Designing a nanobody against a Pseudomonas heavy-metal-associated domain-containing protein

The target, a heavy-metal-associated domain-containing protein from Pseudomonas: MKTLNMKSLLTLLLCLPVLAWGIQRQVVEIEVRGLTCPFCVYGLSQNLNKVPGVDKAEVDLDARRARIELSPGQTPNIEQFRAIIRDAGFTPGEARVHSEELSP

The starting nanobody, numbered sequentially along its chain: QVQLQESGGGLVQPGGSLRLSCAASGSIAGIYYMGWYRQAPGKQREQVATINNEGSTYYADSVKGRFTISRDNAKNTVYLQMNSLKPEDTAVYYCNANVPTLSGLFKASWGQGTQVTVSS

Predicted complex (target, then binder):
Amino acid sequence: MKTLNMKSLLTLLLCLPVLAWGIQRQVVEIEVRGLTCPFCVYGLSQNLNKVPGVDKAEVDLDARRARIELSPGQTPNIEQFRAIIRDAGFTPGEARVHSEELSP
Amino acid sequence: QVQLQESGGGLVQPGGSLRLSCAASGSIAGIYYMGWYRQAPGKQREQVATINNEGSTYYADSVKGRFTISRDNAKNTVYLQMNSLKPEDTAVYYCNANVPTLSGLFKASWGQGTQVTVSS
Repeated sequence: MKTLNMKSLLTLLLCLPVLAWGIQRQVVEIEVRGLTCPFCVYGLSQNLNKVPGVDKAEVDLDARRARIELSPGQTPNIEQFRAIIRDAGFTPGEARVHSEELSP
Repeated sequence: QVQLQESGGGLVQPGGSLRLSCAASGSIAGIYYMGWYRQAPGKQREQVATINNEGSTYYADSVKGRFTISRDNAKNTVYLQMNSLKPEDTAVYYCNANVPTLSGLFKASWGQGTQVTVSS
């Protein structure tokens, strides 16, 4: 009786802490000055999405801003993102970094 | 590498017209779009007009209806027809092209610029 329940108790204890932890990622938002044409977004978005450690990059034409979502555990290289924006022919502006919980 | 050569700038009176040309040469395969930017003294560079490899065009609001971008695919040349010119159109006009590199990344190439001056 006692030995059969000990194995089940250990398994239950080991599973409980996993449910309390959320997965976090870093997100970078950078102003993109000079971004006015719809199809000019394509090349910039492609370049940002190819950076190692980037899960998704979206360029918002109306907000003139790039939103770059990093893989969990990755730290952003802001100056690399700025260089990519300059190489695309635009001027990078203010950059903001925050963390957010990954959606299931 | 891509070389861009602008021509057609100059001095013109208000209400006049100019036609800018930009010829692309060198490693021009895969140019996705070409266009014109301008920069006036003390101001940031701004997009004026752009045309992509499918013929879709974009114009800044300040030039819409007055400027027309067109291209000659055989010559890899774009043109900017500028009508009804105003003093506020005075700037250095730069041609640009969006070109894939060997790694597949896109990069802007720029010309040296041509001066357009609209003054009485």

The structures here were computed rather than measured, so every effect on binding is a prediction.

The first trial made Y32K and Y58R in the starting nanobody, and computed binding went down. Y32, in CDR1, had rested against the target's F39 and Y42. Y58, in CDR2, had lain along target residues T36 through F39 and hydrogen-bonded to the T36 backbone. The variant could not be placed reliably on the target. Trading aromatic rings for flexible, charged chains may have suited this patch poorly, but neither substitution could be blamed alone. The starting nanobody remained the template, the best design so far and the basis for the next trial.

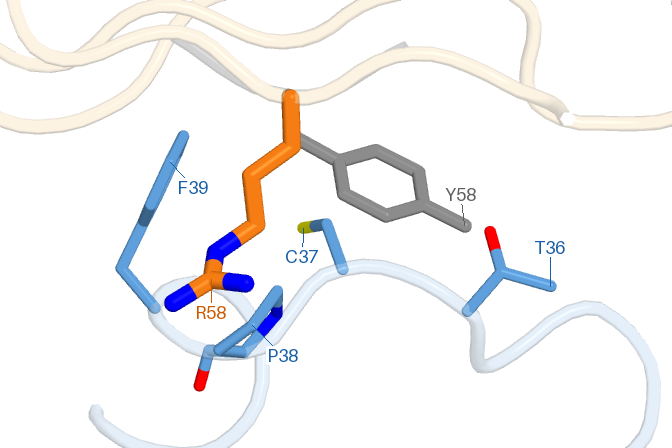
Y58R near target T36, C37, P38 and F39, with the variant laid onto the earlier pose, the old side chain gray, the new one orange and target residues blue. Dashes in these pictures mark polar contacts in a single prediction; the text follows the consensus of the predictions, so the two can differ.

Next came L102R, in CDR3, which left predicted affinity about the same. Neither leucine nor arginine made steady contact with the target, which probably explains why so different a side chain mattered so little. The template kept its leucine.

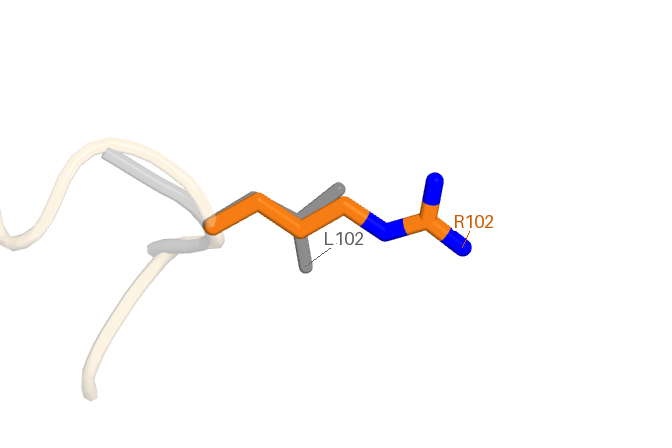
L102R, with the old binder laid onto the new pose and no target residue close enough to draw.

The third trial paired Y32L with F106H, for a predicted loss. Like Y32, the CDR3 residue F106 had touched the target's Y42. It had also covered target G43, while its backbone hydrogen-bonded to target N47. No dependable model of the new complex emerged. A smaller, more polar histidine might cover that helix less well, though the leucine could also have been responsible. Both were dropped.

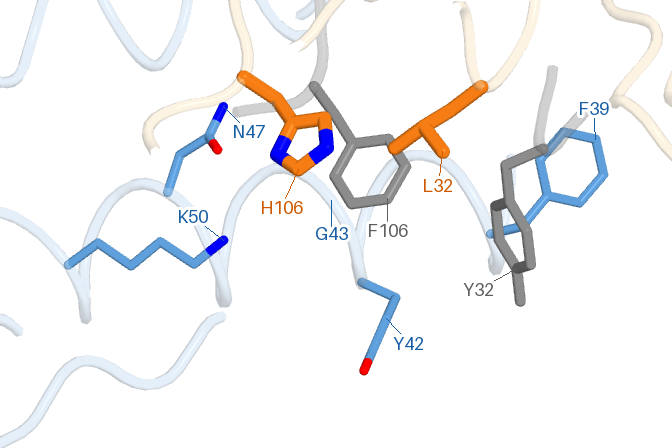
F106H and Y32L with target F39, Y42, G43, N47 and K50.

The fourth trial made P100E, in CDR3, and computed binding went up sharply. Neither the proline nor the glutamate touched the target steadily, so direct contacts did not explain the result. Elsewhere, the binder's S56 came against the target's F39, and its Y58 gained a hydrogen bond to target T36. Proline restricts the backbone, and replacing it may have let the nanobody settle differently, although the added charge could also have mattered. E100 became part of the template.

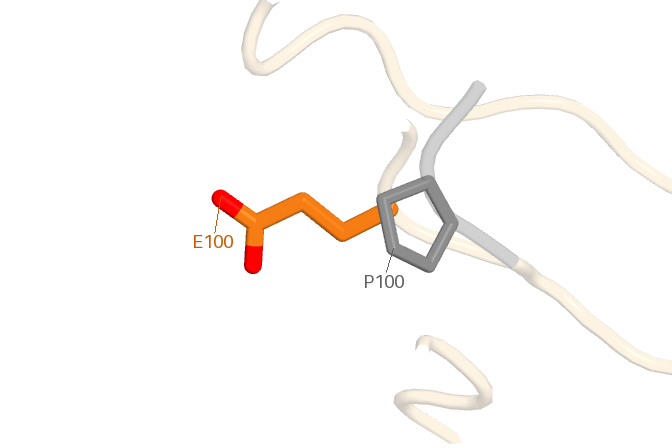
P100E, with no target residue near enough to be shown.

The fifth trial combined F106G and A108Q, which were expected to reduce affinity greatly. In the template, F106 lay across the target's Y42, G43 and Q46, and A108, also in CDR3, shared a backbone-to-backbone hydrogen bond with target D87. The variant's position was too uncertain to assign contacts. Glycine removes the whole ring and loosens the loop, a plausible cost, but one that could not be separated from the effect of the glutamine. The template stayed as it was.

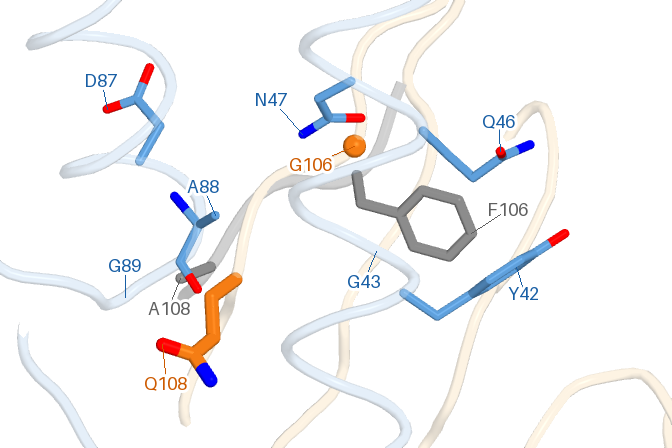
F106G and A108Q with target Y42, G43, Q46, N47, D87, A88 and G89.

G104D, alone in the sixth trial, brought a large predicted loss. This CDR3 glycine had only grazed the target's N47 and K50. The aspartate leaned against K50, but the model showed no salt bridge despite their opposite charges. Perhaps the loop needed a backbone shape that glycine adopts more easily than other residues. A nearby opposite charge was not enough here, and the glycine stayed.

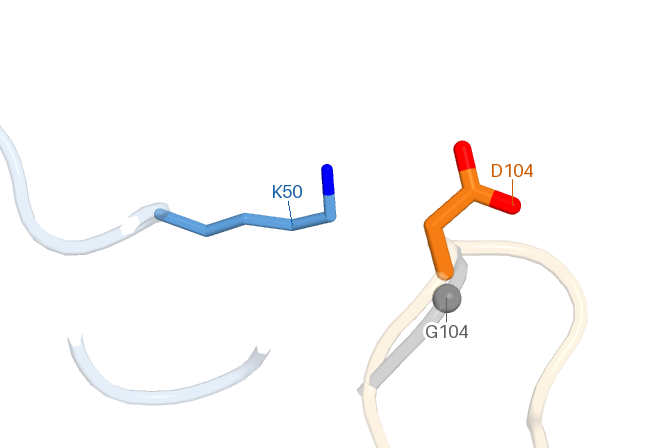
G104D beside the target's K50.

The seventh trial introduced T50M and L105Y, a pair expected to enhance affinity. In CDR2, T50 had touched only the target's F39, whereas the longer, nonpolar methionine reached C37 and C40 as well. In CDR3, L105 had sat against target N47 and K50. The tyrosine kept N47, exchanged K50 for I84 and D87, and hydrogen-bonded to D87. Methionine seemed well suited to a patch of sulfur and aromatic carbon, and tyrosine to a surface that is partly greasy and partly acidic. Either could have supplied the gain, and both entered the template.

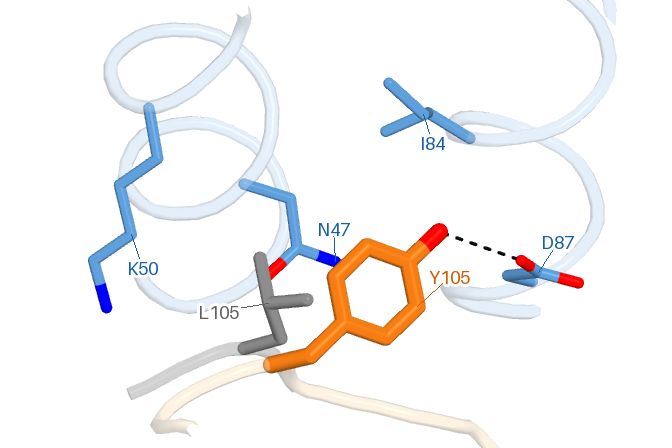
L105Y among target N47, K50, I84 and D87.

With N98G and A108Q in the eighth trial, computed binding fell steeply. N98, in CDR3, had brushed the target's G43, and the glycine made no steady contact. Q108 moved the backbone hydrogen bond from target D87 to A88, bonded to the G89 backbone, and lay against G89 and F90. The nanobody shifted and picked up other contacts, but its framework residue Q47 lost hydrogen bonds to target T36 and C37, and its M50 left target C40. The new contacts apparently did not repay the disturbance, whichever substitution caused it. Neither was kept.

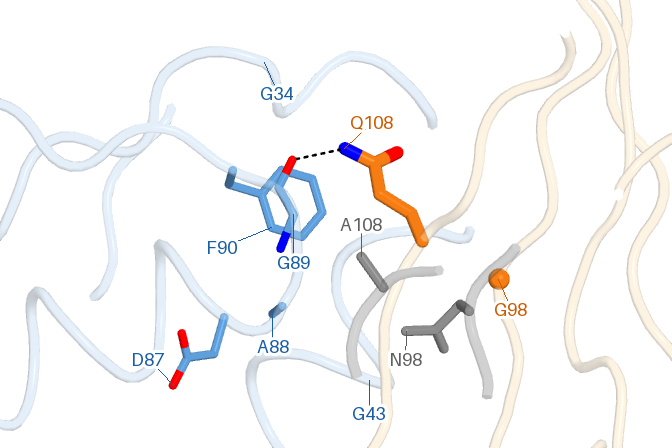
A108Q and N98G with target G34, G43, D87, A88, G89 and F90.

The ninth trial, N52W with F106M, was expected to hurt badly. N52, in CDR2, had adjoined the target's F39, and F106 had spanned target Y42, G43 and Q46. The modeling gave no trustworthy arrangement for this variant. Tryptophan may have been too bulky beside F39, or methionine may have been a poor stand-in for a flat ring. The template was unchanged.

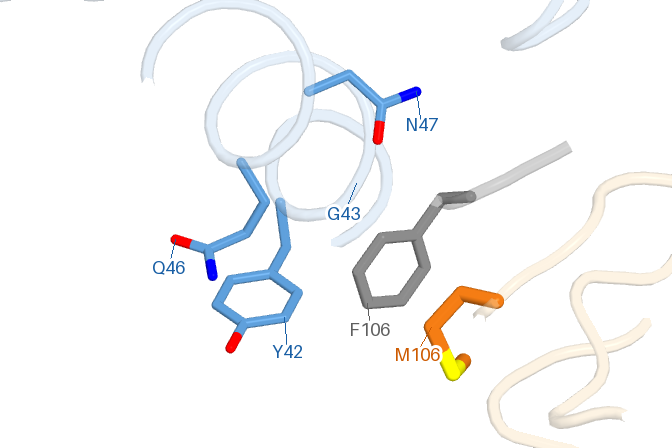
F106M near target Y42, G43, Q46 and N47, with the variant laid onto the earlier design's pose.

In the tenth trial, N52H and Y105F gave a predicted loss. Histidine preserved the contact with the target's F39. Phenylalanine, lacking the tyrosine hydroxyl, lost the hydrogen bond to target D87 and left I84 and D87, lying against N47 and K50 as the original leucine had. The binder's G104 also lost a backbone hydrogen bond to target K50. This suggested that the hydroxyl helped position the loop, though the histidine could have contributed to the loss. The pair was set aside.

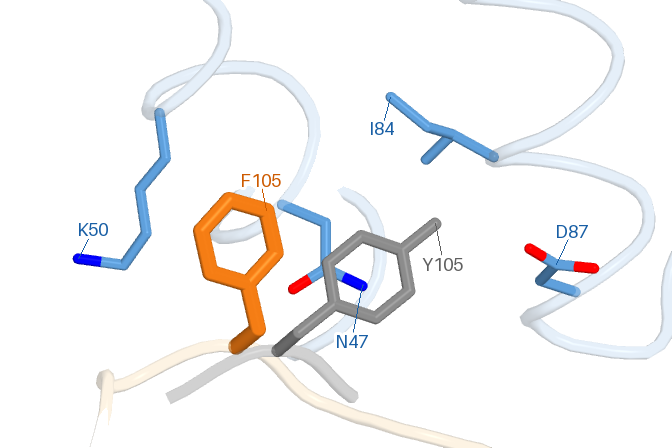
Y105F with target N47, K50, I84 and D87.

The eleventh trial joined Y58R to N98R, and computed binding went far down. Where Y58 had covered target T36 through F39 and hydrogen-bonded to T36, arginine touched only C37. R98 reached well beyond the old glancing contact with target G43, bonding to the backbones of A88 and G89 and meeting F90. Meanwhile, the binder's Y32 left target Y42, and its Q47 lost hydrogen bonds to the target backbone at T36 and C37. As in the eighth trial, gains near G89 seemed not to offset losses around T36. Neither arginine was carried forward.

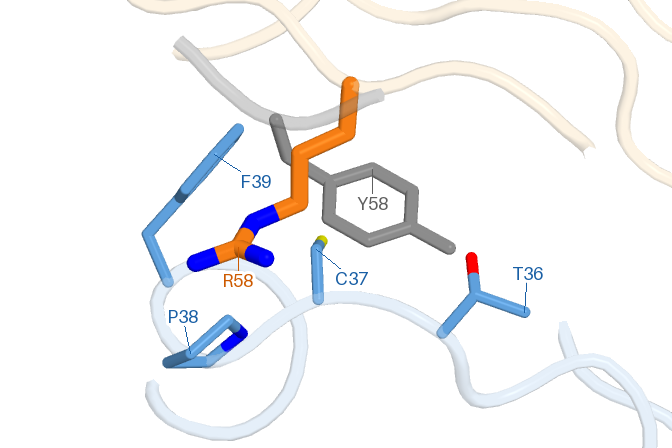
Y58R alongside target T36, C37, P38 and F39.

Y33I and Y105R followed in the twelfth trial and were expected to reduce affinity substantially. In CDR1, isoleucine still touched the target's F39 and C40, as Y33 had. R105 formed a salt bridge with target D87 but gave up the tyrosine's close fit against N47 and I84. An exposed charge pair may have been worth less than that fit, or isoleucine may have filled the space at position 33 less well. The template retained both tyrosines.

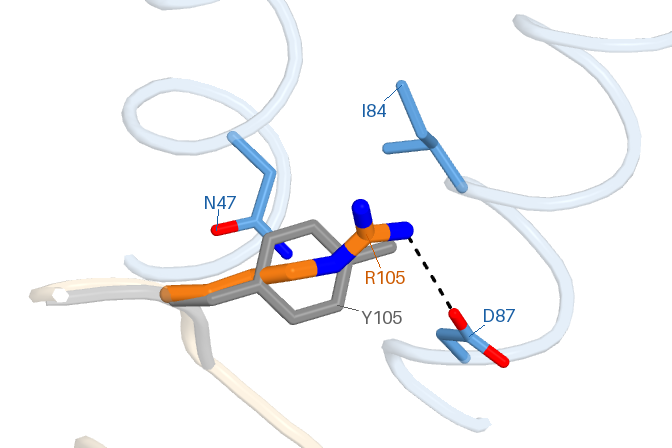
Y105R with target N47, I84 and D87.

The thirteenth trial made Y32D and N98L, and the result was a predicted gain. Y32 had rested on the target's Y42, which the aspartate only skimmed. At position 98, a faint contact with target G43 gave way to leucine lying against target A88. Leucine against an alanine methyl group is a natural nonpolar match and may have helped, although the aspartate's share was unknown. A ring at position 32 was evidently dispensable in this setting. Both substitutions joined the template.

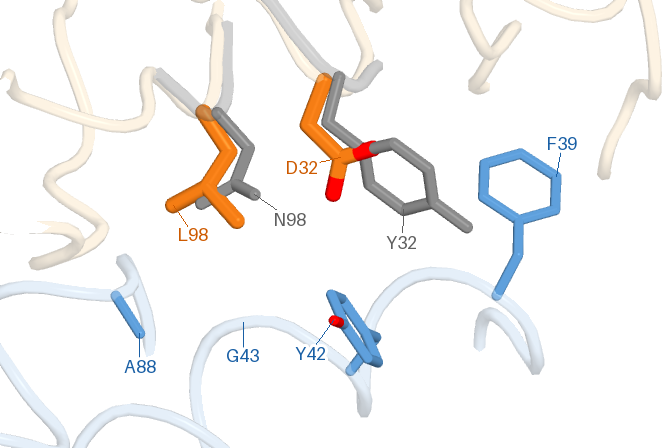
Y32D and N98L with target F39, Y42, G43 and A88.

For Y33K and K107Y, in the fourteenth trial, the predicted loss was large. Lysine kept the tyrosine's contact with the target's C40 but not with F39. In CDR3, Y107 settled against target D87, which K107 had scarcely reached. Elsewhere, the binder's M50 and N52 both lost target F39, and its framework W110 lost target G89. The cluster around F39 seemed to have loosened, though either substitution could have played a part. Both were discarded.

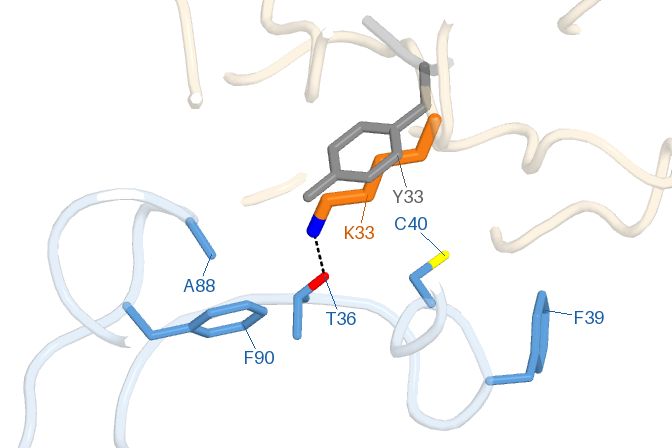
Y33K with target T36, F39, C40, A88 and F90.

The fifteenth trial tested Y33N by itself, and computed binding went down. Asparagine stayed in touch with the target's F39 but lost C40, and the binder's W110 again came away from target G89. Here the loss could be assigned to position 33, where a short, polar side chain probably could not replace the broad surface of the ring. The template kept Y33.

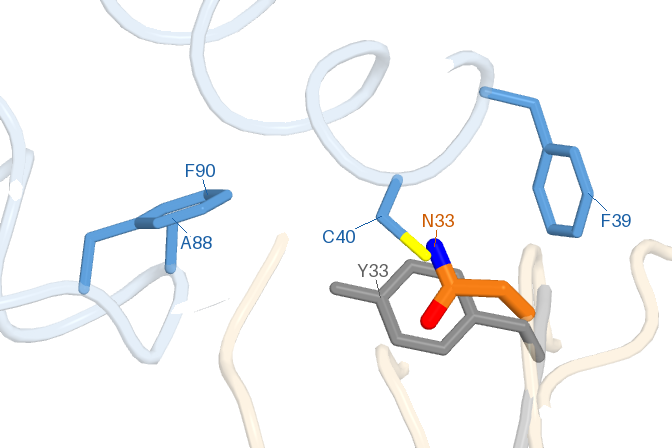
Y33N with target F39, C40, A88 and F90.

The sixteenth trial put Y33K together with G104S, a combination expected to hurt considerably. This time lysine touched both F39 and C40 on the target, and serine preserved the glycine's backbone hydrogen bond to target K50. The losses lay elsewhere: the binder's Q47 no longer bonded to the target backbone at T36 and C37, and its M50 lost target C37. A subtle change in fit may have spread across the interface, but the contacts did not show which substitution began it. Neither was adopted.

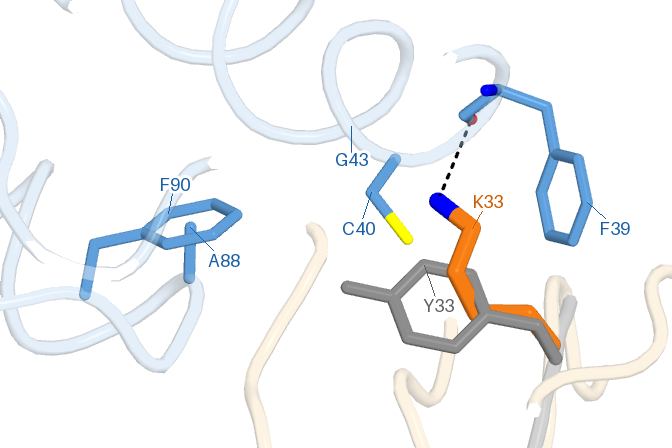
Y33K with target F39, C40, G43, A88 and F90.

The best design overall was therefore the template from the thirteenth trial, carrying Y32D, T50M, N98L, P100E and L105Y. Its interface was modeled with confidence, and its predicted binding was far better than that of the starting nanobody.

Its sequence: QVQLQESGGGLVQPGGSLRLSCAASGSIAGIDYMGWYRQAPGKQREQVAMINNEGSTYYADSVKGRFTISRDNAKNTVYLQMNSLKPEDTAVYYCNALVETLSGYFKASWGQGTQVTVSS

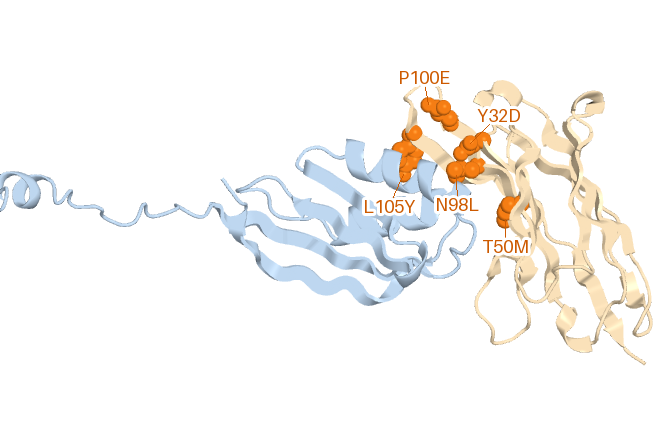
The whole final complex, with the target pale blue, the binder pale orange and the side chains that differ from the start as orange spheres.

So what did this target want from a binder? Around the target's T36 through C40, the predictions favored broad aromatic and nonpolar surfaces: tyrosines at binder positions 33 and 58 and methionine at 50, with the smaller N52 and S56 also meeting target F39. The framework took part too, with Q47 hydrogen-bonding to target T36 and C37, Q44 against target R33, and R45 and W110 at target G89.

Along the target's helices, the predictions favored a CDR3 with phenylalanine at 106, a tyrosine at 105 able to both cover target I84 and bond to D87, glycine at 104, and alanine at 108 with its backbone paired to target D87. Leucine at 98 was favored together with aspartate at 32 in CDR1. Most of these preferences came from paired substitutions. The firmest, tested singly, were tyrosine over asparagine at 33, glycine over aspartate at 104, and glutamate over proline at 100, a position with no steady target contact at all.

The predictions argued against giving up the rings at binder positions 33, 58, 105 and 106, even in return for a salt bridge, and against gaining contacts near the target's G89 at the expense of the hydrogen bonds to its T36 and C37.